Side-chain swaps in a minibinder for RimM

The target is ribosome maturation factor RimM from Wenzhouxiangella, possibly just one domain of it: MALPETAEQVVIGRVIGLWGVQGWVRIYSDTQPPDAIFSYQPWLIGPGQSPYKVLDWRRQGPRLVARLEGIDDPDRASALIDSEILVPRACLPEPDPGRFYWSDLIGARVVNLQDHVFGAVHGLIETGANDVMDIRDETGRSVLIPFVRDQVVKQVDLQSERIVVDWPLEWTEE

The starting binder, 63 residues long: RAFAKSGSFLDLAEAREIFKALRGEKRRQFFRALRKFFKARGDIEEVETEEEFERFLEELERQ

The predicted pose of the binder on its target:
Amino acid sequence: MALPETAEQVVIGRVIGLWGVQGWVRIYSDTQPPDAIFSYQPWLIGPGQSPYKVLDWRRQGPRLVARLEGIDDPDRASALIDSEILVPRACLPEPDPGRFYWSDLIGARVVNLQDHVFGAVHGLIETGANDVMDIRDETGRSVLIPFVRDQVVKQVDLQSERIVVDWPLEWTEE
Amino acid sequence: RAFAKSGSFLDLAEAREIFKALRGEKRRQFFRALRKFFKARGDIEEVETEEEFERFLEELERQ
């Protein structure tokens, strides 16, 4: 019996360009701090999610550049541009208290303080400030609730896959 | 997009950024909910349209 190759994976960045003539790539990092991206390996890149080992990296002004094993010229490096960089979720440390990976929130059941169940987190919408949970009920109807700790999100219990929000049902109605 | 962004306080400037990220029906649905959220907090009154809400948010950002 073969296991699926695409176990839970997390996007941690993206290849955004080239640097130099030896195949270095420029990286946009989604990690905090940005250079923590280099602590998580191997990177899975491209449509086949091929593994790459990071051999070296540097800060280049406000940007990060990396040299990847097997990528030693600009032609090979250019094939990776616009690809997301993923790692298995297991490679990532437990987050600091109050921080949550997107992948850990997907599937959690969202209920309000009046025990109304809005549905399960289908995804999050990235914004410049607070992400917004896209919550889907069993019919596929969507409710959007901002992921704002304390004011809106009162509890996140990942073990039971449950999120409690201070969001009255009547706010989701016309 | 490794971590969900979560502040501990949603202000009107942050609401404006959320609206800039939304489109279509999701944007309209969310406008109605956010209006009620901010009205319950006392931050806004009598805003009836998405355009009025966006203008209100932009004017507060200048202050």
């Amino acid at each position: 019996m073969a296991l699926p190759e695409t176990a839970e994976q997390v996007v941690i960045g993206r290849v955004i360009g080239l640097w130099g003539v030896q195949g270095w790539v420029r990286i946009y990092s989604d990690t905090q701090p940005p250079d923590a991206i280099f602590s998580y390996q191997p990177w899975l890149i491209g449509p086949g999610q091929s593994p790459y080992k990071v051999l070296d990296w540097r800060r280049q002004g406000p940007r990060l550049v990396a040299r990847l094993e097997g990528i030693d010229d600009p032609d090979r490096a250019s094939a990776l541009i616009d690809s997301e960089i993923l790692v298995p979720r297991a490679c990532l440390p437990e987050p600091d208290p109050g921080r949550f990976y997107w992948s850990d929130l997907i599937g959690a059941r969202v209920v309000n303080l009046q025990d109304h169940v809005f549905g399960a987190v289908h995804g999050l919408i990235e914004t410049g400030a607070n992400d917004v949970m896209d919550i889907r009920d069993e019919t596929g109807r969507s409710v959007l609730i901002p992921f704002v700790r304390d004011q809106v999100v009162k509890q996140v219990d990942l073990q039971s896959e449950r999120i409690v929000v201070d969001w009255p049902l009547e706010w989701t109605e016309e | 997009r490794a971590f969900a962004k979560s502040g501990s306080f949603l202000d009107l400037a942050e609401a404006r950024e959320i609206f800039k990220a939304l489109r279509g029906e999701k944007r309209r649905q969310f406008f109605r909910a956010l209006r009620k959220f901010f009205k319950a907090r006392g931050d806004i009154e009598e805003v009836e349209t998405e355009e009025e809400f966006e203008r209100f948010l932009e004017e507060l950002e200048r202050q």

The binder's N-terminal loop runs along target residues F100 to W102, A129 to D131 and F147 to Q151, making many hydrogen bonds through its backbone. Helix 1 rests against T127, A129 and V132, while helix 2 covers L144, P146, W167 and W171. Every structure and binding effect here is a model prediction, not an experimental finding.

Each mutant is compared with the parent sequence, meaning the best design so far. Swapped positions are the binder's, and labels such as W102 refer to the target unless marked "binder".

Mutant 1. K to Y at position 5 and L to F at position 10 leave predicted affinity about the same, so the parent sequence stays. The tyrosine keeps the loop's backbone hydrogen bonds to D131 and still touches A129. The phenylalanine covers P146 and V148 as leucine does, adding N130 but dropping a backbone bond to Q151.

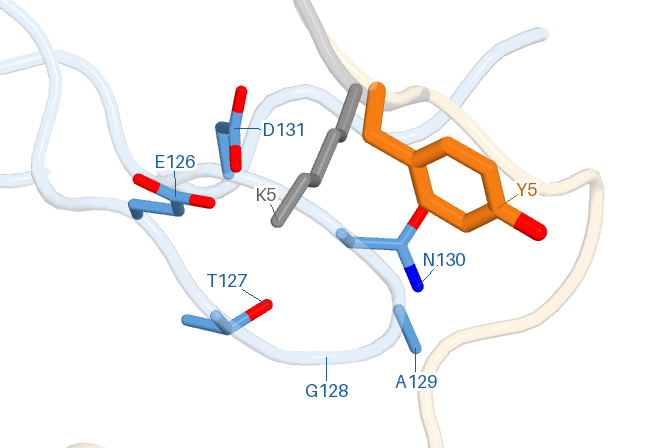
K to Y at binder position 5 near target A129, N130 and D131, with the old side chain gray, the new one orange and target residues blue. These views use one predicted model apiece and draw its polar contacts as dashes; a bond that most other predictions lack is treated as absent in the text.

Mutant 2. With R to A at position 1 and K to F at position 5, the model finds binding about as likely as before, and neither swap is kept. Alanine still touches W102. Phenylalanine lies against A129 and N130 with the backbone bonds to D131 intact, which suggests that position 5 works mainly through its main chain.

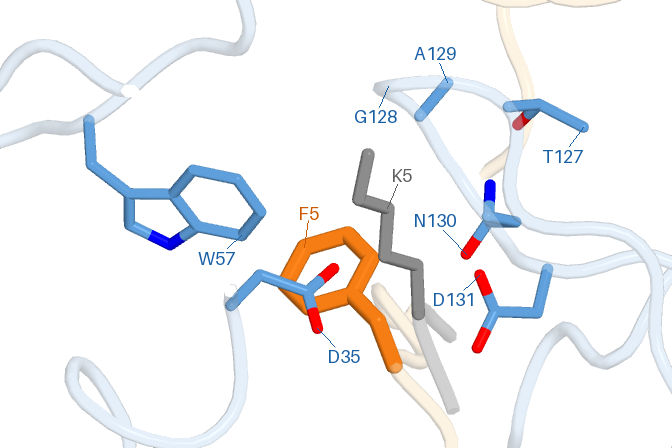
K to F at position 5, beside target A129, N130 and D131.

Mutant 3. F to L at position 3 plus S to N at position 6 has no clear effect on predicted binding. Leucine retains Y101 but lets go of P95 and R99. Asparagine gives up serine's hydrogen bonds to the F147 and R149 backbone and bonds to G98 and R99 instead, possibly an even trade. The parent sequence stands.

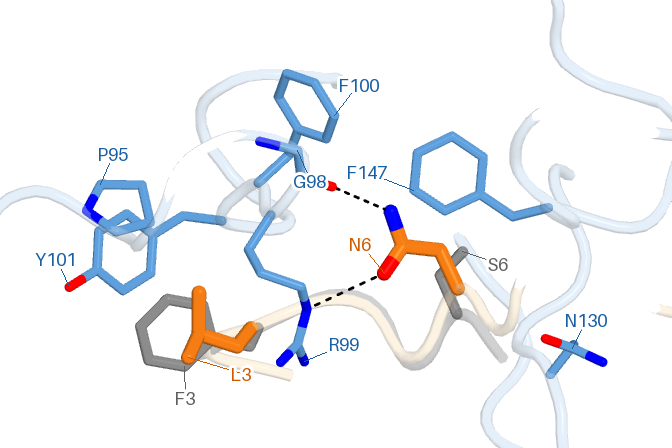
F to L at position 3 and S to N at position 6, with target G98, R99, Y101 and F147.

Mutant 4. S to N at position 6, now with R to H at position 41, is predicted to bind much like the parent sequence and is set aside. Asparagine again reaches the G98 backbone. In helix 2, histidine loses arginine's hydrogen bond to Q151 and finds no lasting replacement, so that bond looks dispensable.

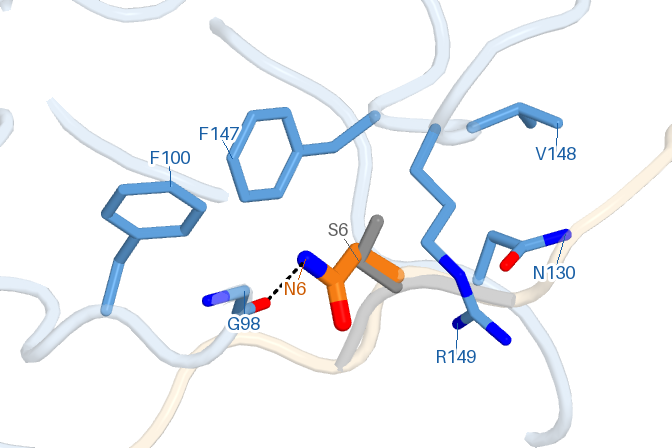
S to N at position 6, among target G98, F147 and R149.

Mutant 5. L to D at position 10 with A to V at position 40 is less likely to bind, by the model, and is dropped. The model cannot place this binder reliably, so there are no new contacts to read. The original leucine sits on nonpolar P146 and V148, where burying a carboxylate would probably be costly. Position 40 only grazes W171 in the parent sequence, but valine could contribute too.

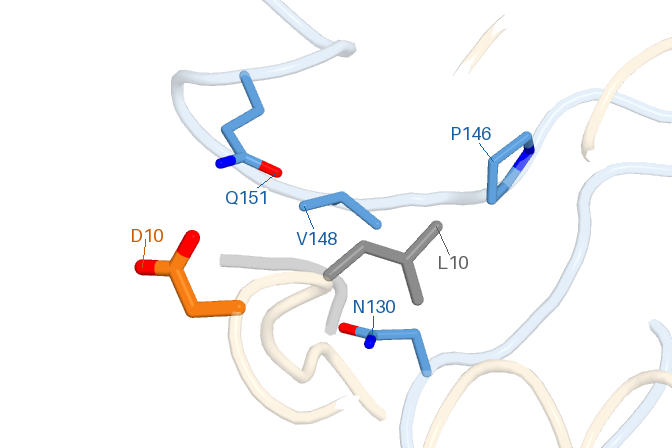
L to D at position 10, laid onto the earlier design's pose near target P146, V148 and Q151.

Mutant 6. A to V at position 4, K to N at position 5 and F to E at position 9 are together predicted to strengthen binding, and this becomes the parent sequence. Alanine's packing is limited to F147, whereas valine also reaches F100, W102, L105 and L124 and keeps the backbone bond to F100. Asparagine adds a hydrogen bond to the A129 backbone, and glutamate largely gives up phenylalanine's contact with Q151. Filling the hydrophobic pocket is a plausible explanation, though no mutant tests valine alone.

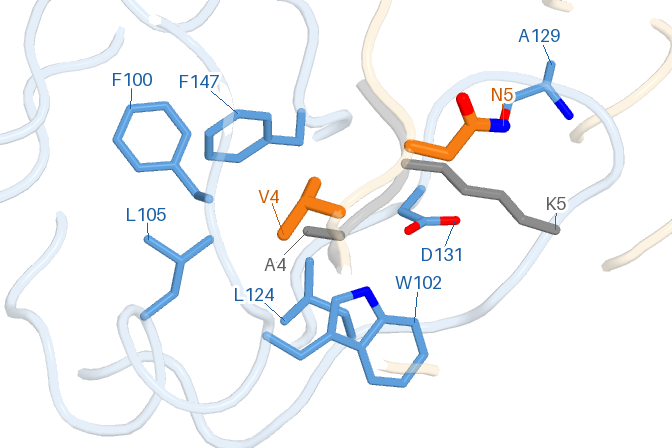
A to V at position 4 and K to N at position 5, with target F100, W102, L105, L124, A129 and F147.

Mutant 7. Combining R to Y at position 1, F to Q at position 30 and A to M at position 33 lowers predicted affinity, so none is kept. Tyrosine moves to V10, L92 and Y101, abandoning W102 and the salt bridge to E126 that arginine makes in this parent sequence. In helix 2, glutamine bonds to the L144 backbone but loses V132 and P146, while methionine adds L144 and T172. A polar amide may be a poor cover for that greasy patch, although any of these swaps could be responsible.

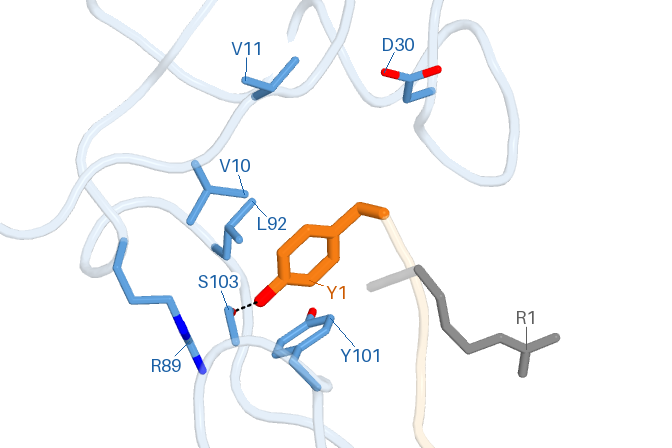
R to Y at position 1, near target V10, L92 and Y101.

Mutant 8. R to Q at position 32 and F to Y at position 37 make little difference to modelled binding and are not carried forward. Glutamine replaces a salt bridge to E174 with simple contact. Tyrosine gains a hydrogen bond to Q151 and stays against W167 and W171, so either ring seems to suit the tryptophans.

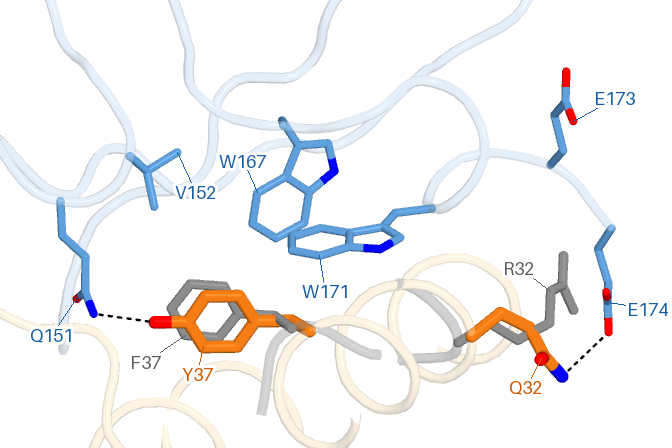
F to Y at position 37 and R to Q at position 32, with target Q151, W167, W171 and E174.

Mutant 9. Swap N to W at position 5 and K to H at position 26, and predicted affinity holds steady, leaving the parent sequence in place. Even tryptophan preserves the backbone bonds to D131, though the bond to A129 goes. Histidine stays on L144 but loses both the salt bridge to D134 and an unfavorable approach to R136, effects that may cancel.

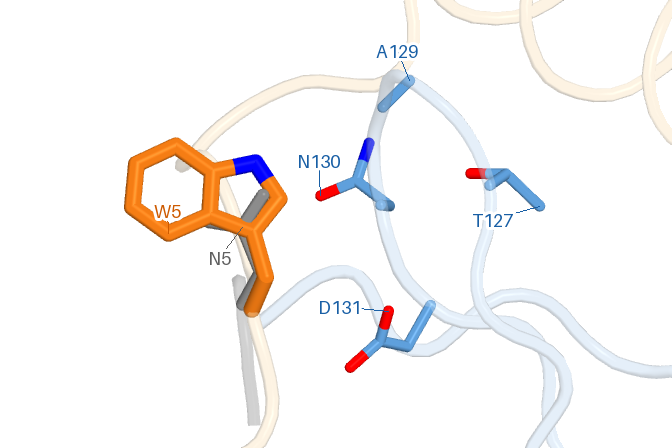
N to W at position 5, next to target A129 and D131.

Mutant 10. V to Y at position 4 with F to W at position 30 is predicted to weaken binding and is discarded. Tyrosine turns toward G98 and R99, losing W102, L105, L124 and valine's backbone bond to F100. The nearby bond from binder G7 to R149 also disappears, as though the ring were too large for the pocket and displaced the loop. Tryptophan loses L144 and may share the blame.

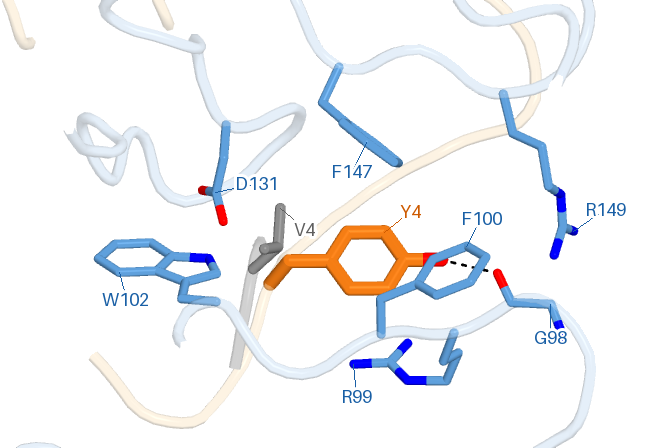
V to Y at position 4, with target G98, R99, F100, W102 and F147.

Mutant 11. After F to E at position 3 and G to H at position 7, the binder is no more or less likely to bind, by the model. Glutamate trades packing on P95 and R99 for a salt bridge to R99 while retaining Y101. Histidine keeps glycine's backbone bonds to N130 and R149, so there appears to be room for a side chain. Neither swap is adopted.

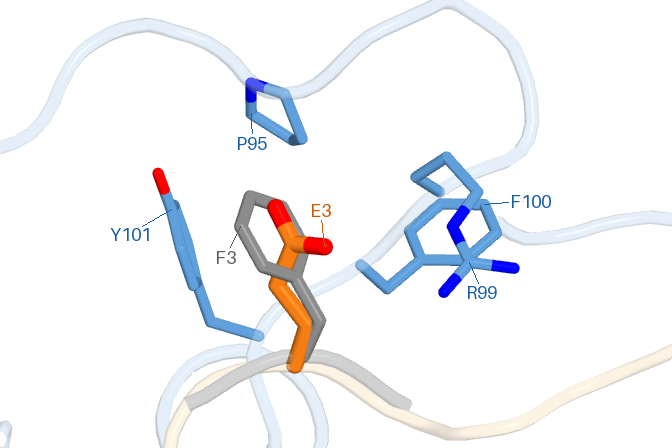
F to E at position 3, beside target R99 and Y101.

Mutant 12. Predicted affinity is lower with F to Y at position 3 and L to H at position 10, and the parent sequence is retained. Tyrosine keeps the old contacts and adds F100 and a bond to the D96 backbone. Histidine leaves V148 and hardly reaches Q151, while binder S6 and G7 lose hydrogen bonds. Taken with mutant 5, this suggests that position 10 needs a hydrophobic side chain, though neither mutant isolates it.

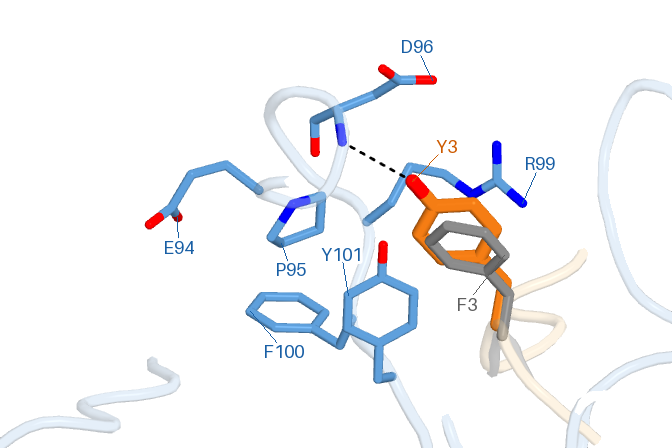
F to Y at position 3, near target P95, D96, R99 and Y101.

Mutant 13. E to P at position 17 and I to M at position 18 make the design more likely to bind, by the model, and both enter the parent sequence. In helix 1, proline rests on A129, which glutamate only brushes. Methionine keeps isoleucine's contacts with T127 and V132 and extends to N130. A closer nonpolar fit against this target loop may be the reason.

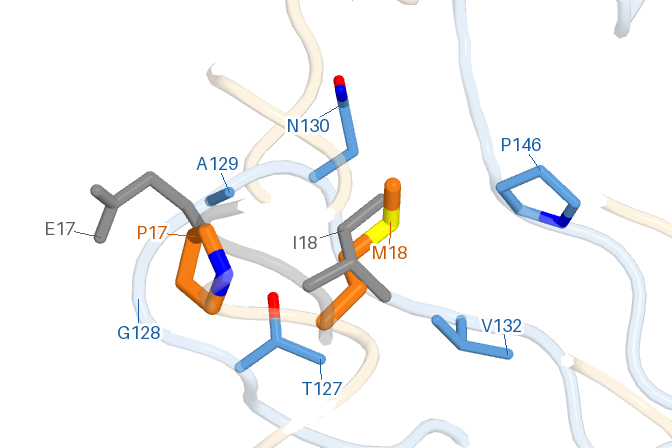
I to M at position 18 and E to P at position 17, against target T127, A129, N130 and V132.

Mutant 14. S to T at position 8 with F to M at position 30 gives higher predicted affinity and is carried forward. Threonine settles against R149 and D150, which serine scarcely meets. Methionine holds V132 and L144 but loses P146. Its flexible, nonpolar chain might fit better than the glutamine or tryptophan tried earlier, but the contacts alone do not explain the gain, and threonine could account for it.

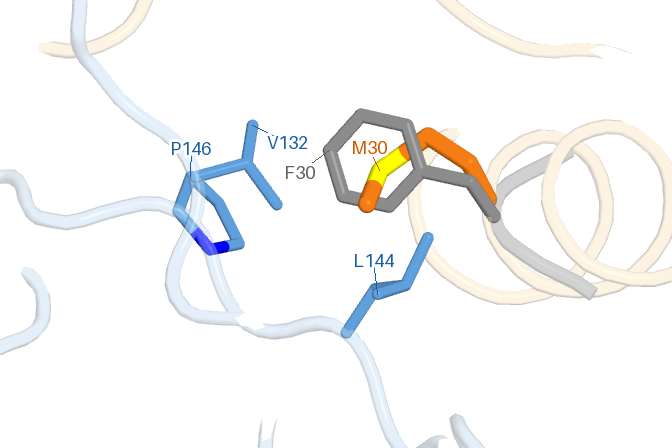
F to M at position 30, with target V132, L144 and P146.

Mutant 15. R to A at position 1 and S to N at position 6 leave modelled binding essentially unchanged, so the parent sequence carries on. Alanine keeps W102 but loses the E126 salt bridge. Asparagine touches F147 without serine's hydrogen bonds to F147 and R149. As in earlier mutants, these polar side-chain contacts appear to be optional.

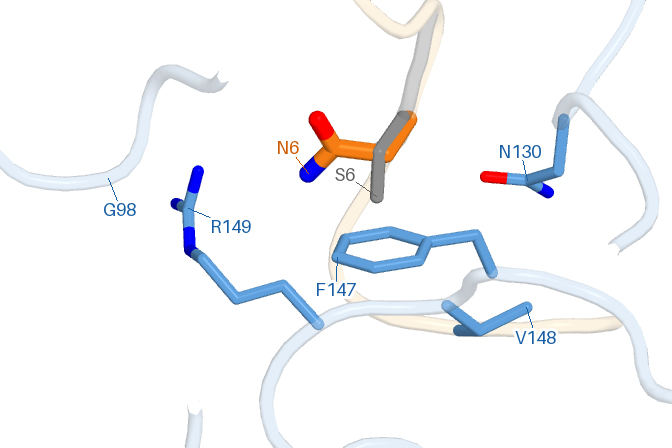
S to N at position 6, close to target F147 and R149.

Mutant 16. The model predicts stronger binding for A to L at position 2 with K to A at position 36, making this the new parent sequence. Leucine keeps alanine's D30 contact and backbone bond to W102, and adds packing on T31 and Y101. Position 36 stays on W171 but loses its bond to the E170 backbone. The extra surface buried by leucine may be what helps, though the swaps are not tested separately.

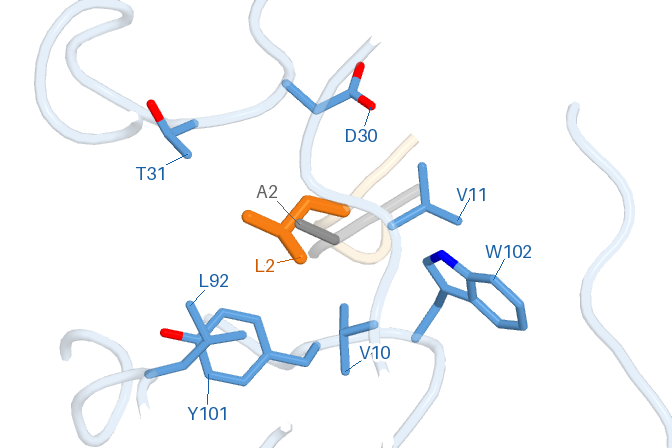
A to L at position 2, among target D30, T31, Y101 and W102.

Mutant 17. F to P at position 3 together with A to G at position 33 weakens predicted binding and is not kept. Proline retains Y101 but loses Q32 and R99, and binder R1 loses its backbone bond to W102. Glycine nearly loses touch with W167. Since leucine and glutamate are tolerated at position 3, proline's constrained backbone is a possible cause, as is glycine's tendency to loosen a helix.

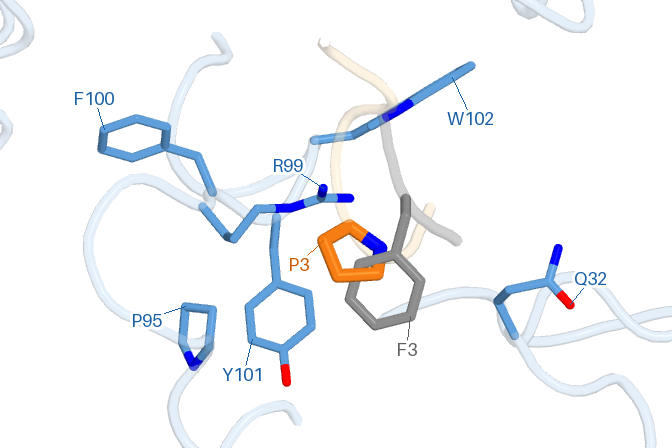
F to P at position 3, with target Q32, R99, Y101 and W102.

The best design overall is mutant 16, which includes the swaps from mutants 6, 13 and 14. Its predicted affinity is far higher than the starting binder's, and its interface is modelled with confidence.

The final sequence: RLFVNSGTELDLAEARPMFKALRGEKRRQMFRALRAFFKARGDIEEVETEEEFERFLEELERQ

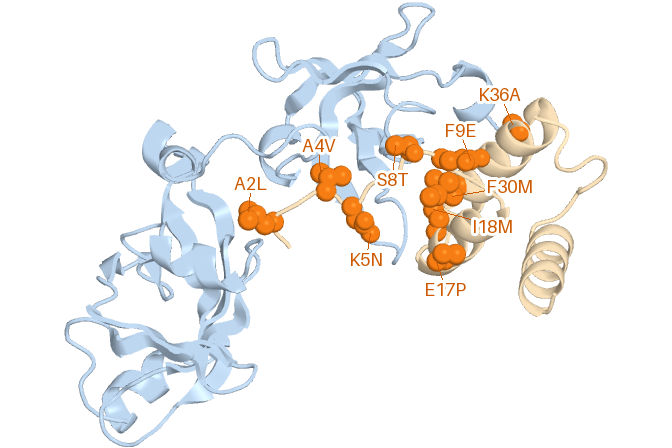
The whole final complex, with the target pale blue, the binder pale orange and side chains that differ from the start as orange spheres.

For this target, the predictions favor an extended binder loop with backbone bonds to F100, W102, N130, D131 and R149, supported by well-fitted nonpolar side chains. Every mutant combines swaps, so preferences at single positions are inferences. In the loop, they point to leucine at position 2 against Y101, compact valine at 4 in the pocket lined by F100, W102, L105, L124 and F147, threonine at 8 against R149, and leucine or phenylalanine at 10 over V148. In the helices, they favor proline at 17 on A129, methionines at 18 and 30 around V132, alanines at 33 and 36, and an aromatic ring at 37 against W167 and W171.

Positions 5 to 7 accept the substitutions tried, and the salt bridges from positions 1, 26 and 32 seem to add little. The predictions argue against a large ring at 4, a polar or charged residue at 10, glutamine or tryptophan at 30, and the pairing of proline at 3 with glycine at 33.